# Designing a minibinder for a DUF1905 domain-containing protein

The target was a DUF1905 domain-containing protein from Cytophagales.

Target sequence: MESDQTDAVCFESVIGRYEGFRGHYIDVPEEAARHFSTPRHLRLLCSIEGGEEFHCALRPKGNGAFEISVGTPVRKAGKLRLGQKVAVSLRPDHSAYGRPMPEELAELLAIDEEGDRLFHAARPGTQRGILYYINNGRTVQTRIDRAILMIDRLKNKGFS

Starting binder sequence: ESKLERLLSELRDRLKDDPSFLAYAATGEPESLDEFMDEIEEIVDDTRDDDGKLDEDAFEFRFRMLMSKVGGGLAEEFLRRLRQ

All structures and binding outcomes here were computed, and none came from an assay.

## Helix 3 and its surroundings

Trial 1 combined D46Y+G52Q+D55Q+R62K. Binder D46 had formed salt bridges with target R43 and R99, G52 had grazed target H41, D55 had bonded to target R123 and T126, and R62 had rested against target G129 and Y132. When these substitutions entered the starting design, the first baseline, predicted binding declined. Y46 lay against target R99, R128 and Y132, while the other new residues made only glancing contact. Lost salt bridges probably mattered, though no substitution was isolated.

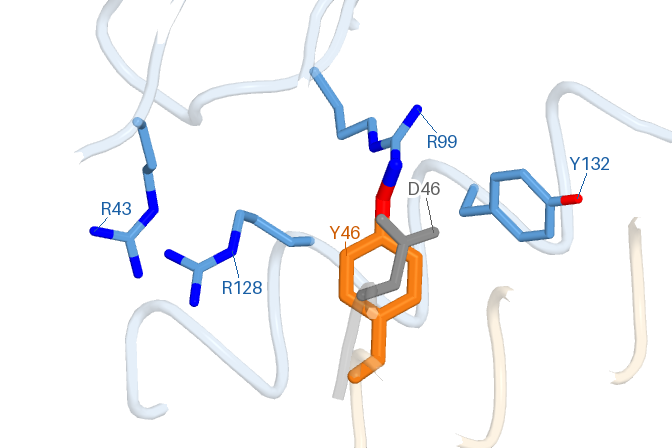
D46Y near target R43, R99, R128 and Y132, with the old side chain gray, the new one orange and target residues blue. Here and below, any dashes link polar atoms that lie close in one sampled model; the text follows the consensus of the predictions, so the two can differ.

Trial 2 made E42D, changing a glutamate that paired with target R99 and leaned on target Y132. Relative to the baseline, it lowered predicted affinity. Aspartate kept the charge but lost both contacts, suggesting that this position needed reach.

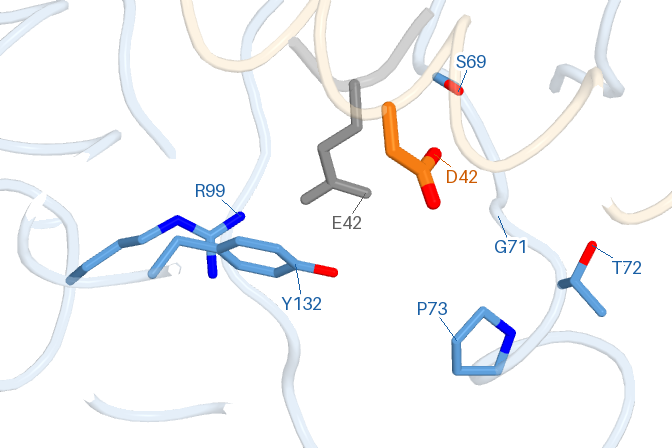
E42D with target S69, T72, R99 and Y132.

Trial 3 introduced M37W where methionine touched target F21. The short version: likely no change in binding, so the baseline stayed. Tryptophan kept that contact and hydrogen-bonded to F21's backbone, but losses at binder D38 and E41 may have offset the gain.

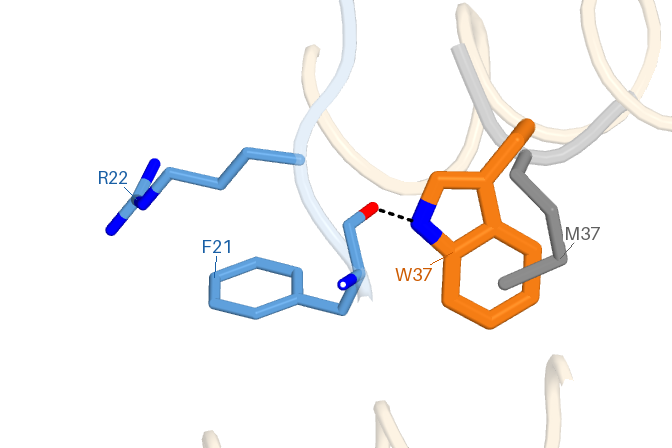
M37W with target F21 and R22.

Trial 4 made E35D, whose original glutamate touched target T72 and paired with target K76. It appeared to have little effect on predicted binding and was not kept. Aspartate hydrogen-bonded to T72 and paired with target R75 instead, apparently an even trade.

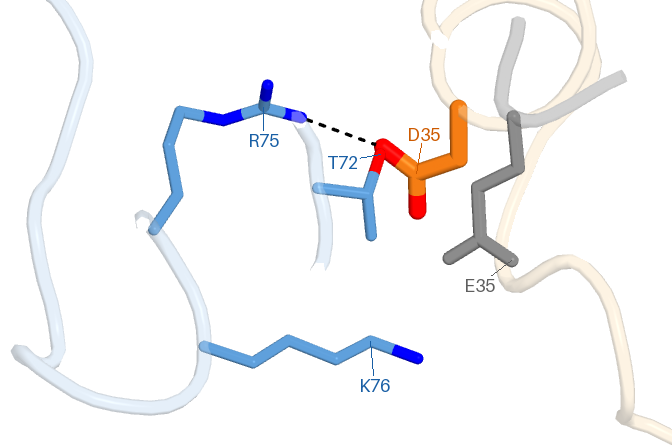
E35D with target T72, R75 and K76.

## Helix 4 and the contacts along helix 3

Trial 5 introduced F61W, where phenylalanine lay against target M150 and R153. In the modelled complex, this was an affinity-enhancing change, and it became the baseline. Tryptophan contacted target G129, I130, M150 and F159. Its larger ring probably covered this mostly nonpolar patch more fully.

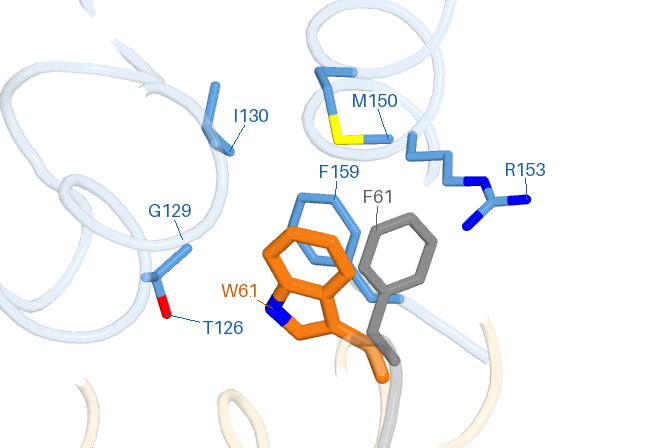
F61W with target G129, I130, M150, R153 and F159.

Trial 6 combined E35D+E42D+A58E+M65K. Binder E35 had touched target T72, E42 target R99 and Y132, A58 target G125, and M65 target Y133 and M150. With these in the baseline, predicted binding declined sharply. E58 gained a salt bridge to target R153, but D42 lost steady contact and K65 lost target M150. E42D had already hurt alone, and a charge at 65 may have added to the cost.

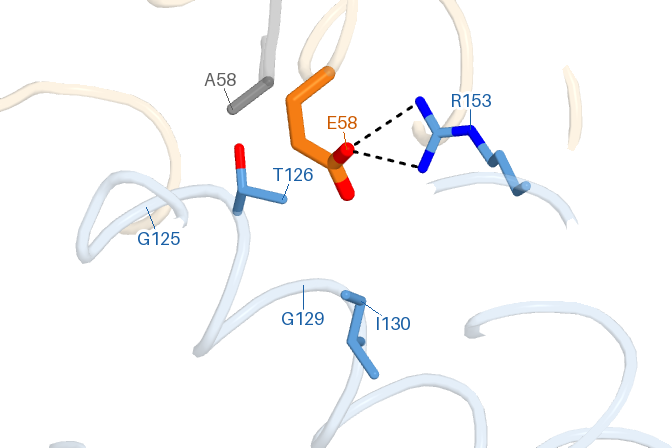
A58E with target G125, T126 and R153.

Trial 7 made W61E, replacing the ring that covered target G129, I130, M150 and F159. Against the baseline, it lowered predicted affinity. Glutamate formed a salt bridge with target R153, which apparently could not make up for the lost nonpolar contact.

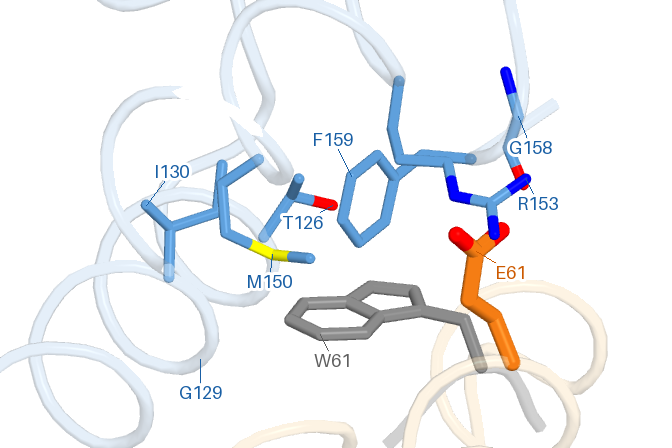
W61E with target G129, I130, M150, R153 and F159.

Trial 8 introduced D46Q at the aspartate bridging target R43 and R99. The short version: likely much worse binding. Glutamine touched target R99 and Y132 and kept the backbone hydrogen bond to target R128, but both salt bridges vanished. As with tyrosine earlier, a neutral side chain seemed a poor partner for these arginines.

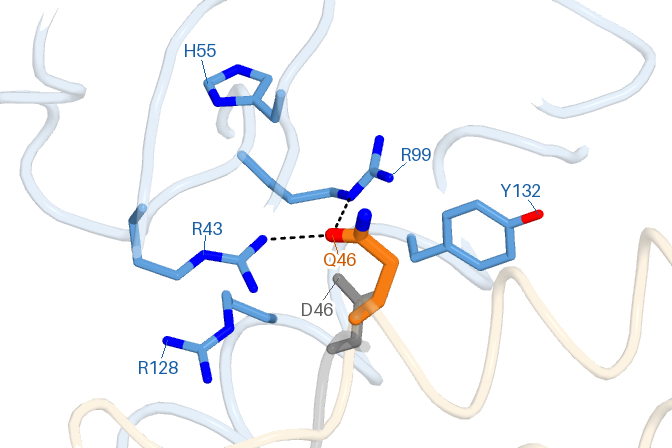
D46Q with target R43, R99, R128 and Y132.

## Helix 1, the loops and adjoining helices

Trial 9 combined E5R+L8G+E35N+E41D. Binder E5 had paired with target R22, L8 had touched target F21, E35 had touched target T72, and E41 had engaged target F21, R22, G23 and R59. The set appeared to impair predicted binding. R5 and G8 only skimmed F21, and N35 hydrogen-bonded to target T72 and R75. D41 paired with R22 and R59 but lost F21 and G23. A looser hold on the target's F21 loop was a plausible shared cause.

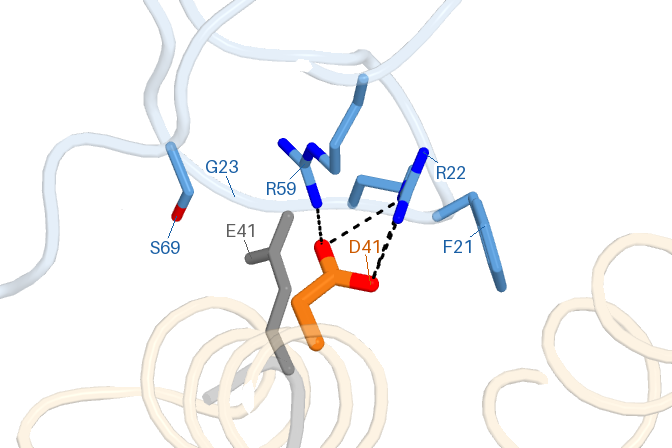
E41D with target F21, R22, G23 and R59.

Trial 10 made E31H at a loop glutamate paired with target K76. In the modelled complex, this was an affinity-reducing change. Histidine found no lasting partner, probably because it lacked the negative charge suited to this basic surface.

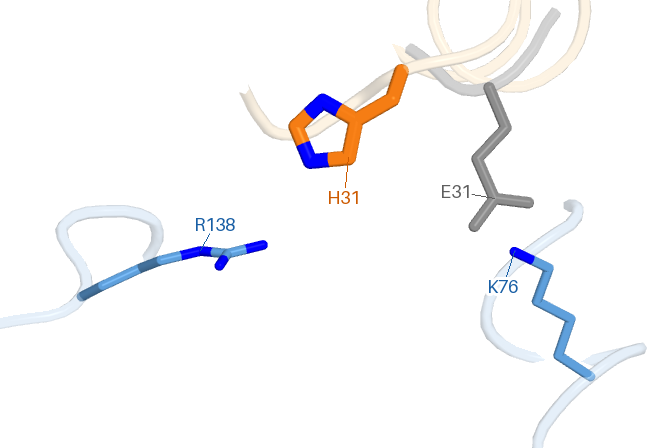
E31H with target K76 and R138.

Trial 11 combined E42I+D46P+G52N+D55E. Binder E42 had contacted target R99 and Y132, D46 target R43, R99 and R128, G52 (faintly) target H41, and D55 target R123. When these were introduced, predicted binding fell steeply below the baseline. The variant could not be placed reliably, leaving its contacts unknown. Proline removed the charge at 46 and may also have distorted helix 3.

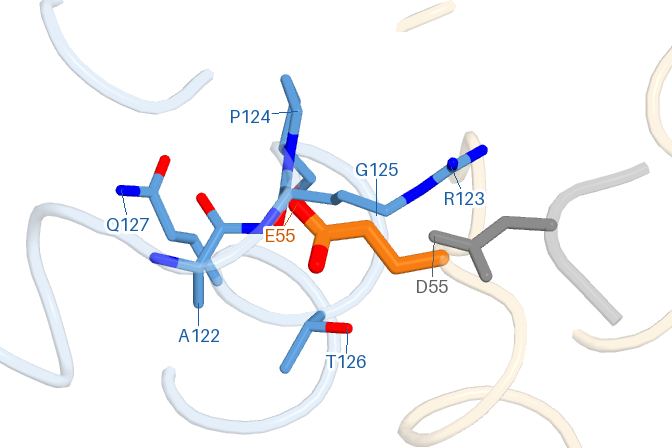
D55E, with the variant laid onto the earlier design's pose, near target R123 and T126.

Trial 12 combined M37F+E42R+D50P+R62M. Binder M37 had touched target F21, E42 target R99 and Y132, D50 (faintly) target R40 and H41, and R62 target G129 and Y132. Together they raised predicted affinity and became the baseline. F37 stayed on F21, P50 remained peripheral, and M62 met target G129 and M150. R42 kept Y132 and hydrogen-bonded to target S69, despite the like charges of target R59 and R99 nearby. Binder E29 and E31 gained salt bridges to target R146 and R138, respectively. This trial could not apportion credit, but it suggested that length mattered more than charge at 42.

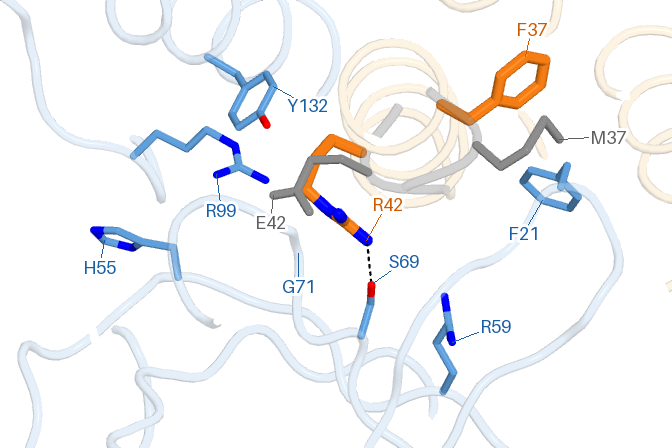
E42R and M37F with target F21, R59, S69, R99 and Y132.

Trial 13 introduced E5K, where glutamate touched target F21 and paired with target R22. The short version: likely much worse binding. Lysine still touched F21 but put a positive charge beside R22, presumably turning attraction into repulsion.

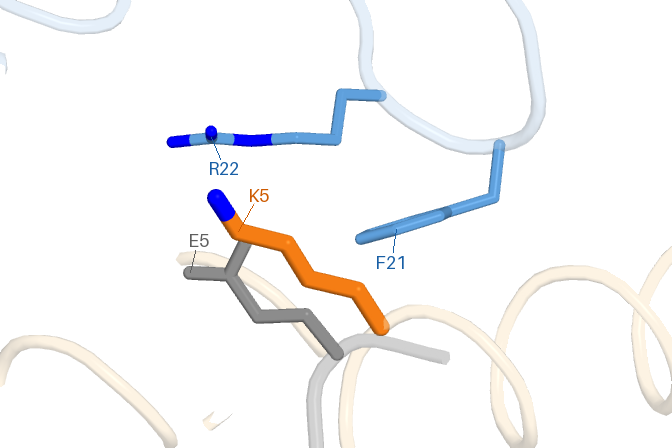
E5K with target F21 and R22.

Trial 14 made the reversion P50D at a proline that only brushed target R40 and H41. It appeared to impair predicted binding. Aspartate brushed the same residues, so local contacts did not explain the result. Proline may have stiffened the loop and helped position helix 4, since binder W61 and M62 lost contacts without it.

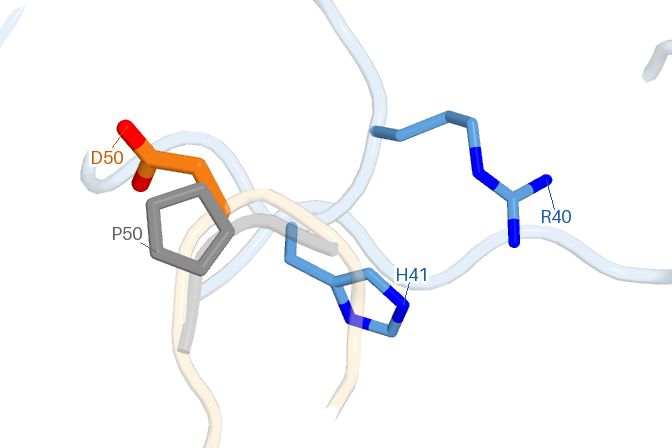
P50D with target R40 and H41.

## The faces of helices 3 and 4

Trial 15 combined F37L+V44S+D51E+M62I. Binder F37 had rested on target F21, V44 had grazed target F21 and R22, D51 had grazed target R40 and H41, and M62 had touched target G129 and M150. In the modelled complex, the set was roughly affinity-neutral, and the baseline stayed. L37 and S44 made no consistent contact, E51 remained marginal, and I62 kept only G129. The lost contacts were perhaps dispensable, or offset by small gains elsewhere.

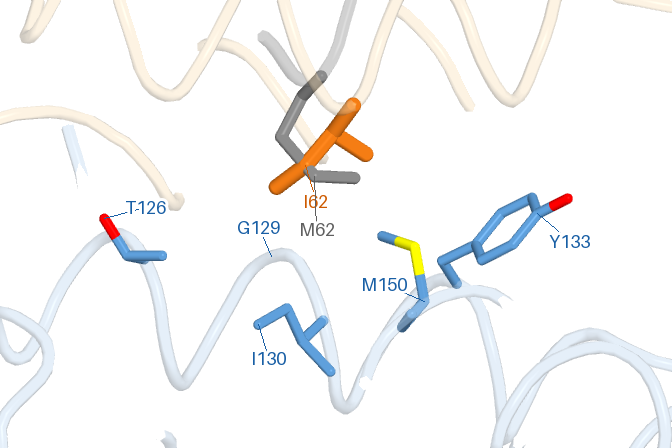
M62I with target G129 and M150.

Trial 16 made E39I, where glutamate lay against target Y132 and hydrogen-bonded to target N136. With it in the baseline, predicted binding improved, and it was carried forward. Isoleucine nestled against both residues without the hydrogen bond. A nonpolar side chain probably suited the tyrosine ring and avoided the cost of partly burying a charge.

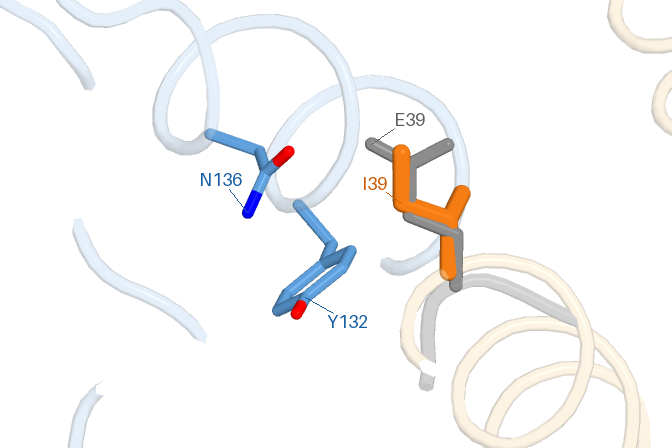
E39I with target Y132 and N136.

Trial 17 combined E5D+R42D+W61R+M62R. Binder E5 had contacted target F21 and R22, R42 target S69 and Y132, and W61 and M62 the patch around target M150. Against the baseline, the set greatly lowered predicted affinity. No dependable binding arrangement emerged, so new contacts could not be read. Aspartate at 42 and a charge at 61 had each hurt earlier and may have done so again.

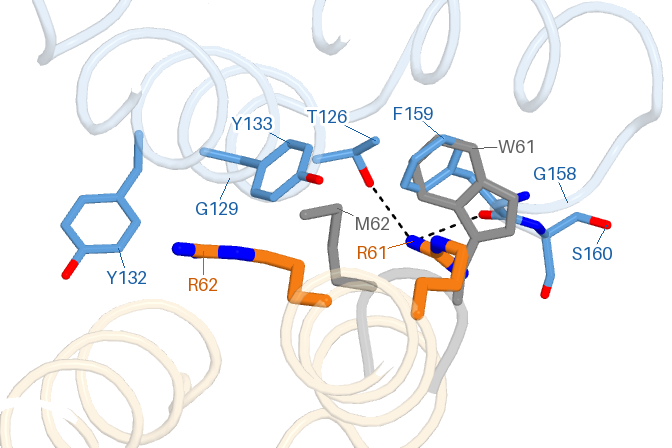
W61R and M62R with target T126, G129, Y132, Y133 and F159.

Trial 18 introduced E41I. The glutamate had touched target F21, paired with target R22 and R59, and hydrogen-bonded to target S69 and the G23 backbone. The short version: likely much worse binding. Isoleucine kept only F21, probably because hydrocarbon could not replace the carboxylate in that polar network.

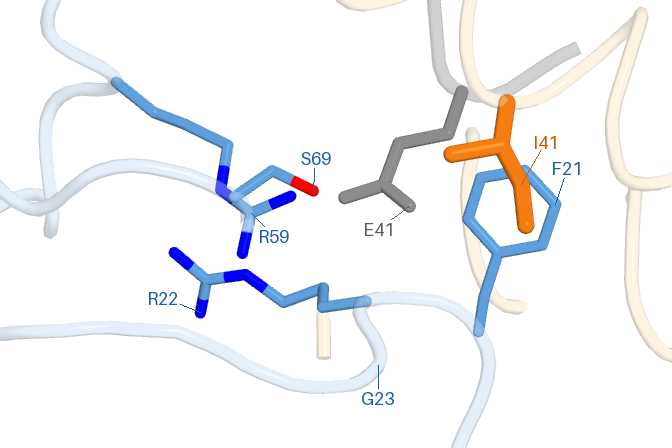
E41I with target F21, R22, G23, R59 and S69.

## The whole interface

The best design came from trial 16 and carried M37F+E39I+E42R+D50P+W61's parent substitution F61W, together with R62M. Its predicted binding was far better than the starting design's, and its interface was modelled with confidence.

Final binder sequence: ESKLERLLSELRDRLKDDPSFLAYAATGEPESLDEFFDIIERIVDDTRDPDGKLDEDAFEWMFRMLMSKVGGGLAEEFLRRLRQ

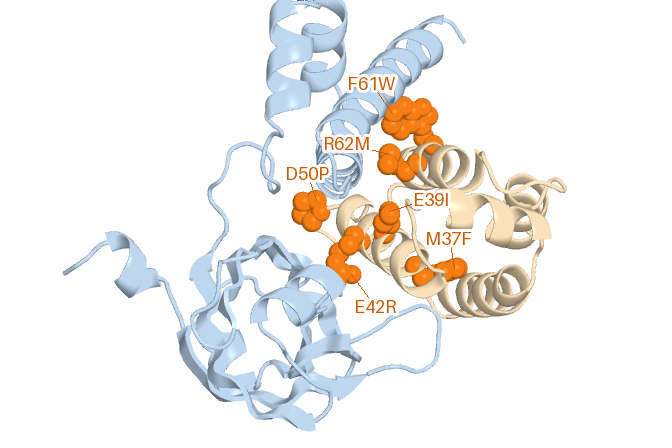
The final complex, with the target pale blue, the binder pale orange and side chains that differ from the start as orange spheres.

The predictions favored acidic binder residues facing the target's basic ones: E5 at R22, E41 at R22 and R59, D46 at R43 and R99, and E31 near K76 or R138. They also favored nonpolar coverage, with binder W61 on the patch around target I130 and M150 and binder I39 against target Y132. Binder position 42 seemed to need a long side chain of either charge, and loop position 50 did better with proline than aspartate. Positions 35 and 37 tolerated some variation.

The predictions argued against removing the charge at binder positions 31, 41 or 46, reversing it at 5, shortening 42 to aspartate, or trading the large ring at 61 for a charged side chain.